Substitutions in a minibinder against a Hydrogenophaga META domain-containing protein

Target, the META domain-containing protein: MPLSDPIPPVRRLLLALGTCLTLAACATSQAVPPLAGSEWRLSHINDDAVLAHPPATLVFGADGRLSGHGTCNRFTASYRLDSDRLTIGPVAATRIGCPGPVGQQENRYLQALQGAAQVRQQDGGLLIRSDSPAAVLRFVPARP

Starting binder: QSRLELYFFNSKDGEKLFMKVVEKLEKLPKEEPEVIVRVEFQGRIHRFRARLFPNGSAVIDYLGIEQ

This is the structural model for those sequences.
Amino acid sequence: MPLSDPIPPVRRLLLALGTCLTLAACATSQAVPPLAGSEWRLSHINDDAVLAHPPATLVFGADGRLSGHGTCNRFTASYRLDSDRLTIGPVAATRIGCPGPVGQQENRYLQALQGAAQVRQQDGGLLIRSDSPAAVLRFVPARP
Amino acid sequence: QSRLELYFFNSKDGEKLFMKVVEKLEKLPKEEPEVIVRVEFQGRIHRFRARLFPNGSAVIDYLGIEQ
């Protein structure tokens, strides 16, 4: 049938407009910031909200070392990141007495962190999945 | 003594001191399960006890300042 492709110039104009829209969509701020240099505050272990004070934290150093407070004790370890696979080495930590729920939260946090297997940034937050023990750590940015 | 000292060292200086201890531990031979670490920081010698576990983790106790 003779009318399937009558106007090539109009199609080029439409493709140019579509290209502009496509470029604008591709230029969205969907890019994920680098993990190195980022600072995080723990918000949940699994579905349990953590104690807000004192904050438990996590800082990824650009030198392949992470650090923070487990709730009250300082800690550090080496880390390696390959795509979304996170490996955390043995943890060095201080040992001050952390009473009751603070000590229990610290133990849960650091145990899960040492078993970390995957990391994902999502909705401005951070998720770390641990295999042993099985757990999900959820973080928000340390400063908004 | 210990809680106030650790809160004081929760500052940027405390982080530097902690990392100096860790750096020394990483350089030590892994022959002993427990070691005393002495770190000079801001004109003082700080003493720590580090217990090293078979999996490579460490627990660090602050023992105080030498004169």

All structures, and all judgments of whether binding rises, falls or holds, are computed rather than measured.

Trial 1. Phe18Ile replaces a ring in the binder's second helix that packs against target Arg74, Phe75, Thr76, Ala93 and Thr94. On a first pass, it is predicted to hurt binding greatly. Ile18 reaches only Thr94, probably because a short, branched side chain cannot span this patch. New contacts from binder Gln1 and Glu15 do not compensate.

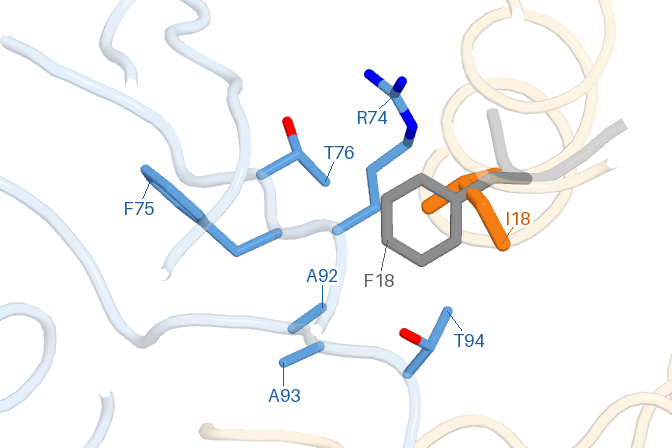
Phe18Ile near target Arg74 to Thr76 and Ala92 to Thr94, with the old side chain gray, the new one orange and target residues blue. Only one of the repeated predictions is pictured each time, with dashes for its possible hydrogen bonds; some don't hold up in repeat predictions, and the text doesn't count them.

Trial 2. Phe18Gln puts a polar amide in place of the same ring. Predicted affinity falls far below that of the starting design. No reliable pose emerges, which suggests that the patch needs a broad nonpolar partner.

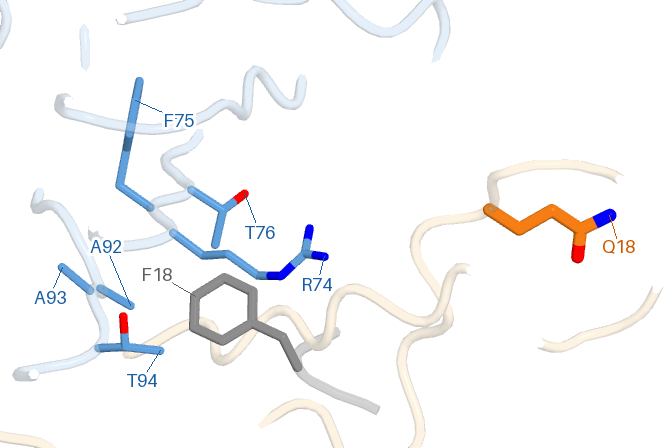
Phe18Gln, laid onto the earlier pose, near target Arg74 to Thr76 and Ala92 to Thr94.

Trial 3. Ala58Leu alters the binder's third strand, where Ala58 makes backbone hydrogen bonds with target Val91 and Ala93 and rests on Ala92. The substitution weakens predicted binding. Leu58 keeps these contacts, so they do not explain the loss.

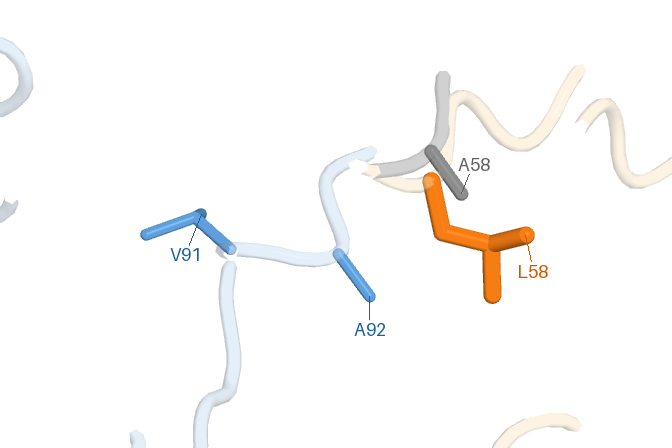
Ala58Leu beside target Val91 and Ala92.

Trial 4. Asn10Met removes a hydrogen bond between the binder's first helix and target His69. Against the starting design, it raises predicted affinity and is carried forward. Met10 lies against target Pro54 and His69, where a flexible nonpolar chain may gain more from covering the rings than the hydrogen bond supplied.

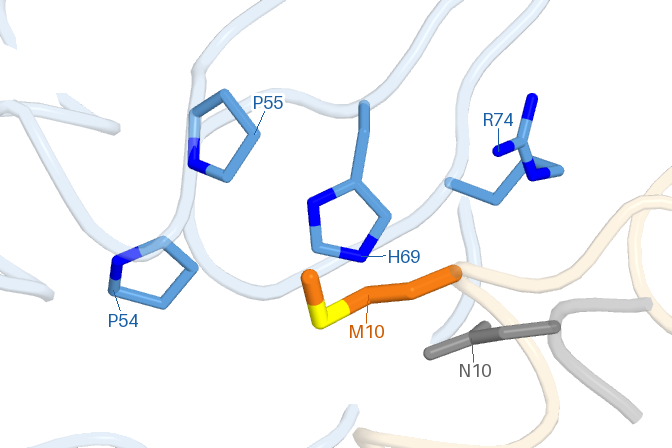
Asn10Met with target Pro54, Pro55, His69 and Arg74.

Trial 5. Ser57Gly trims a third-strand binder residue that only grazes target Pro90 and Val91. It appears to diminish modelled affinity. Gly57 is equally peripheral, and binder Asn55 now meets Pro90. The cost may lie in glycine's flexibility, which tends to destabilize strands.

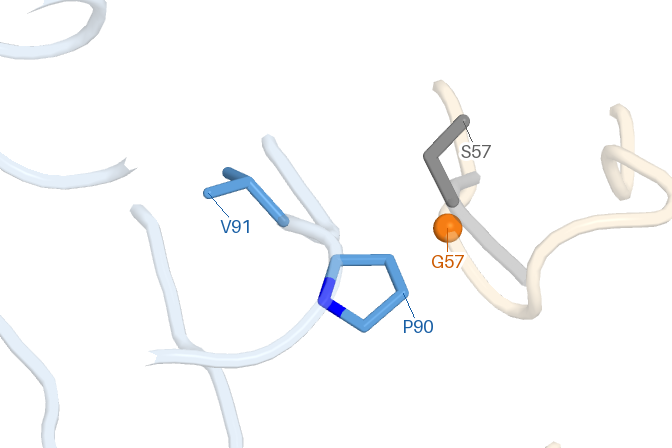
Ser57Gly beside target Pro90 and Val91.

Trial 6. Arg51Glu reverses a charge in the binder's second strand, close to the positive target Arg95. For this binder, the substitution is predicted to be about neutral, and it is not kept. Glu51 forms a salt bridge with Arg95, while binder Glu5 leaves target Ile96. That loss may offset the bridge, or the bridge may contribute little in water.

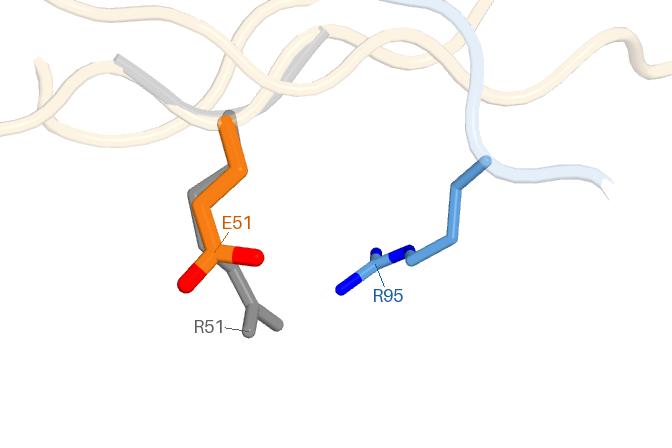
Arg51Glu beside target Arg95.

Trial 7. Leu6Tyr/Ser11Thr/Val22Leu changes binder Leu6, which touches target Cys72, Ser11, which has no steady contact at this stage, and Val22, which touches target Thr76. Together they appear to hurt predicted binding severely. Tyr6 adds target Cys98, Thr11 stays free and Leu22 keeps Thr76. However, binder Glu5, Phe18 and Met19 lose target Ile96, Ala93 and Thr76, respectively. Added bulk may disturb the seating of the helices, though no single substitution can be blamed.

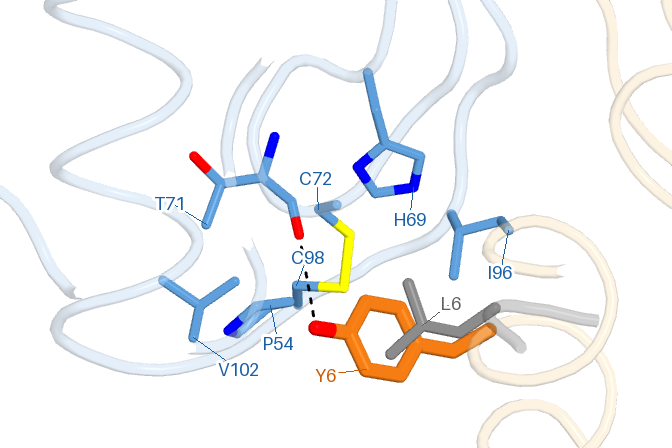
Leu6Tyr with target Pro54, His69, Thr71, Cys72, Ile96, Cys98 and Val102.

Trial 8. Phe18Tyr/Glu26Arg/Ser57Asn alters the binder's packing ring, its salt bridge to target Arg65, and its light contact with target Pro90 and Val91. Predicted affinity is greatly diminished relative to the best design so far. Tyr18 hydrogen-bonds to target Thr76 and Ala92 but leaves Ala93, and Asn57 bonds to target Val91 and Gln114. Arg26 places a positive charge against Arg65. Repulsion and a poorly accommodated hydroxyl could both contribute, but their effects are not separated here.

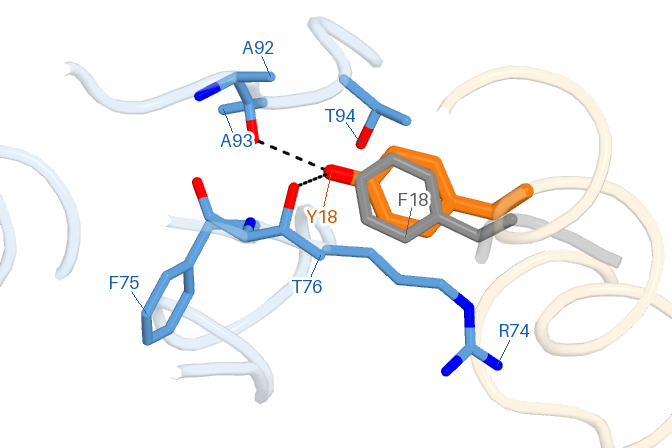
Phe18Tyr near target Arg74 to Thr76 and Ala92 to Thr94.

Trial 9. Ser2Phe/Ser11Asp/Gly14Trp changes binder Ser2, which brushes target Ile96, and Ser11 and Gly14, which lack steady contacts. The combination sharply weakens predicted binding. Phe2 and Asp11 find no lasting partner, and Trp14 meets target Thr94. The binder shifts, and its first helix loses contacts with target Pro54, Cys72 and Arg74. The large indole may wedge the helix away, although it is not tested alone.

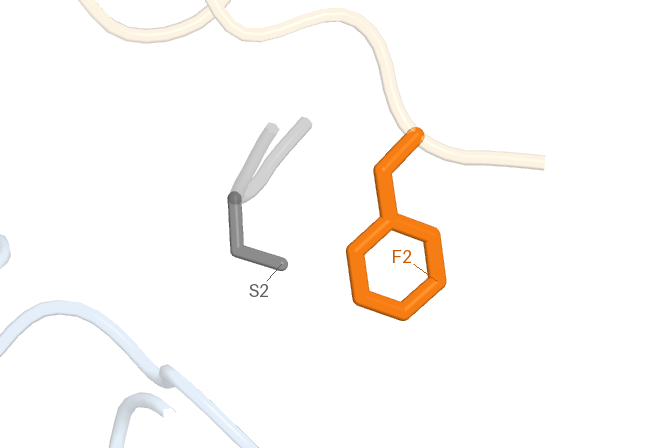
Ser2Phe, with the old binder laid onto the new pose and no target residue near enough to draw.

Trial 10. Ala58Leu is tried again, now alongside Met10, at the binder residue paired with target Val91 and Ala93 and resting on Ala92. Relative to the best design so far, it lowers predicted affinity. The contacts are again unchanged and offer no explanation.

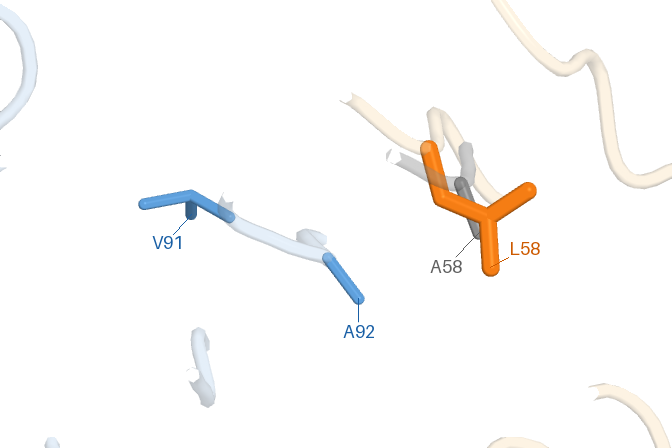
Ala58Leu in the Met10 binder, beside target Val91 and Ala92.

Trial 11. Ala58Ile places a β-branched side chain at the same strand position, over target Ala92. It seems to reduce computed affinity. Backbone pairing and packing persist, so isoleucine's usual preference for strands brings no evident benefit.

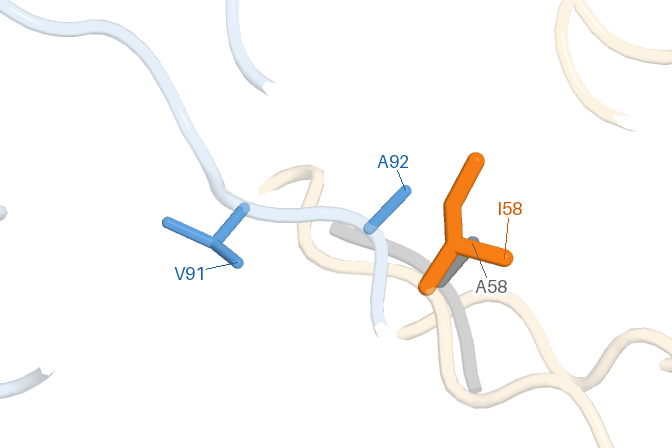
Ala58Ile beside target Val91 and Ala92.

Trial 12. Phe18Tyr, now alone, adds a hydroxyl to the binder ring lying across target Arg74 to Thr76, Ala93 and Thr94. It is predicted to hinder binding strongly. Tyr18 hydrogen-bonds to the target's Ala92 backbone but again loses Ala93. The patch appears too snug for the hydroxyl, and this substitution could by itself account for a large loss like that in trial 8.

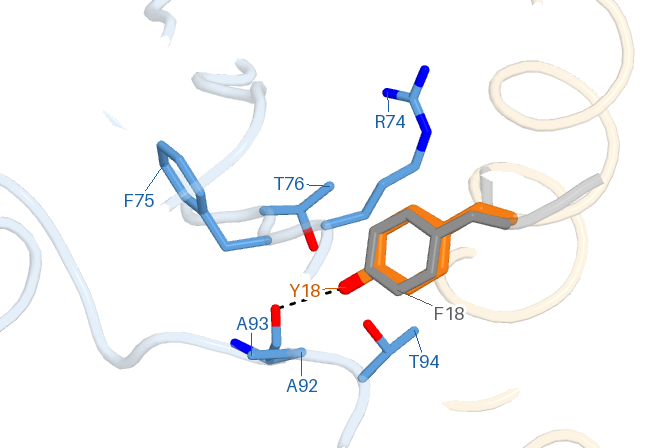
Phe18Tyr alone, near target Arg74 to Thr76 and Ala92 to Thr94.

Trial 13. Phe18Leu exchanges that ring for an aliphatic side chain facing the same target patch. The model indicates that it hurts binding greatly. Leu18 retains Arg74, Phe75 and Thr76 but misses Ala93 and Thr94, and binder Leu6 and Met10 lose target Cys72 and Pro54. Hydrophobicity without the ring's reach seems insufficient.

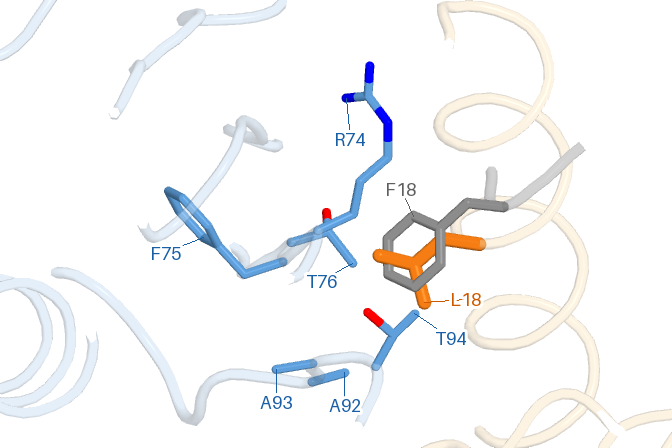
Phe18Leu near target Arg74 to Thr76 and Ala92 to Thr94.

Trial 14. Glu15Trp/Phe18Asn/Val59Leu replaces the binder's ring together with Glu15, which lies against target Arg74, and Val59, which lies against target Arg95. Predicted affinity is far below that of the best design so far. The variant cannot be placed with confidence. Losing Phe18 is a likely cause, given Phe18Gln, but the other substitutions may contribute.

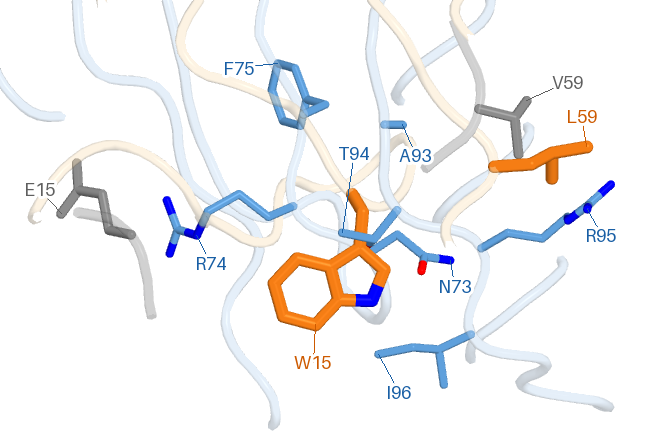
Glu15Trp and Val59Leu, laid onto the earlier pose, near target Asn73 to Phe75 and Ala93 to Ile96.

Trial 15. Phe9Asn changes a first-helix binder residue whose backbone hydrogen-bonds to target Arg74. It improves predicted binding and is carried forward with Met10. Asn9 keeps that bond, adds a backbone bond to target His69, and packs on Ile96. Its side chain bonds to target Thr94 and the backbones of Cys72 and Arg74. Binder Phe8 and Ser11 also engage Arg74, while Leu6 and Met10 lose their packing. The small amide probably lets the helix settle against polar groups that a phenyl ring cannot satisfy.

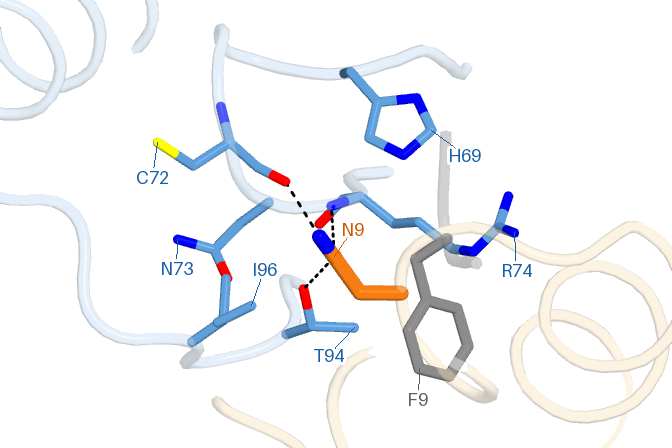
Phe9Asn with target His69, Cys72, Asn73, Arg74, Thr94 and Ile96.

Trial 16. Glu15Gly removes a second-helix binder side chain that rests on target Arg74. With the best design so far as the baseline, predicted affinity stays about level, and Glu15 is kept. Gly15 only skims Arg74, suggesting that this side-chain contact matters little.

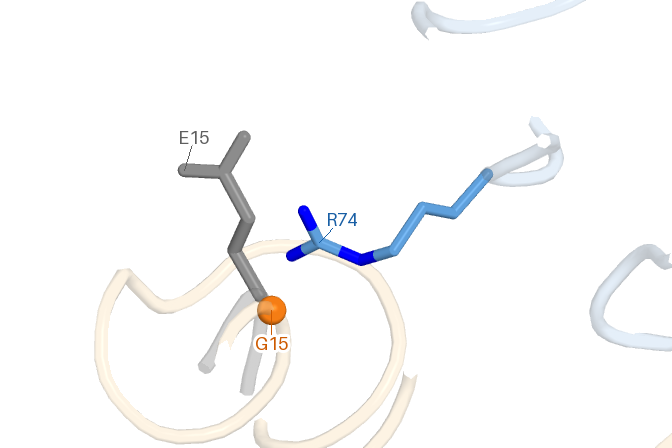
Glu15Gly beside target Arg74.

Trial 17. Met10Asn/Glu32Asp/Ala58Met changes binder Met10, now only brushing target His69, Cys72 and Arg74, the noncontacting loop residue Glu32, and Ala58 over target Ala92. The combination is predicted to enhance affinity and is kept. Asn10 remains marginal, Asp32 has no steady contact, and Met58 preserves the strand pairing and packing, while binder Val22 gains Ala92. Unbranched methionine may fit where leucine and isoleucine fared worse, but no substitution can be credited individually.

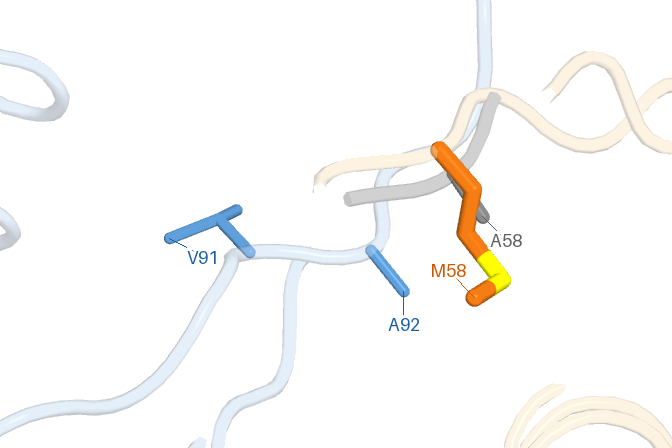
Ala58Met beside target Val91 and Ala92.

The best design overall carries Phe9Asn/Glu32Asp/Ala58Met, with position 10 restored to asparagine. It has a confidently modelled interface and is predicted to bind far better than the starting design.

Final binder: QSRLELYFNNSKDGEKLFMKVVEKLEKLPKEDPEVIVRVEFQGRIHRFRARLFPNGSMVIDYLGIEQ

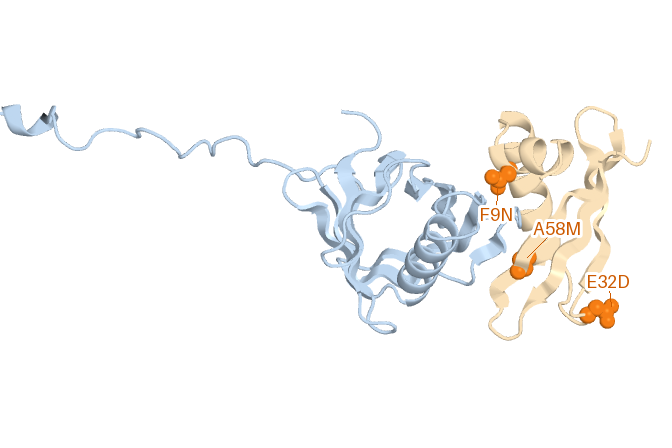
The final complex, with the target pale blue, the binder pale orange and side chains that differ from the start as orange spheres.

The predictions favor phenylalanine at binder position 18, spanning target Arg74 to Thr76 and Ala92 to Thr94, with nonpolar Met19 and Val22 alongside. Smaller aliphatic residues, amides and even tyrosine are best avoided at position 18. At position 9 they favor asparagine, whose amide meets target Thr94 and the backbones of Cys72 and Arg74, while the binder backbone at positions 8, 9 and 11 holds Arg74.

The favored designs also pair the backbone of binder positions 58 and 60 with target Val91 and Ala93. Position 58 accommodates alanine or, in the final combination, methionine, whereas leucine and isoleucine there and glycine at 57 lower predicted affinity. Acidic binder residues at 26 and 61 complement target Arg65 and Arg95, though neither is tested alone, and the side chains at 15 and 51 appear to matter little. Combinations that add bulk to the helices are disfavored, and extra hydrogen bonds or salt bridges do not by themselves ensure better predicted binding.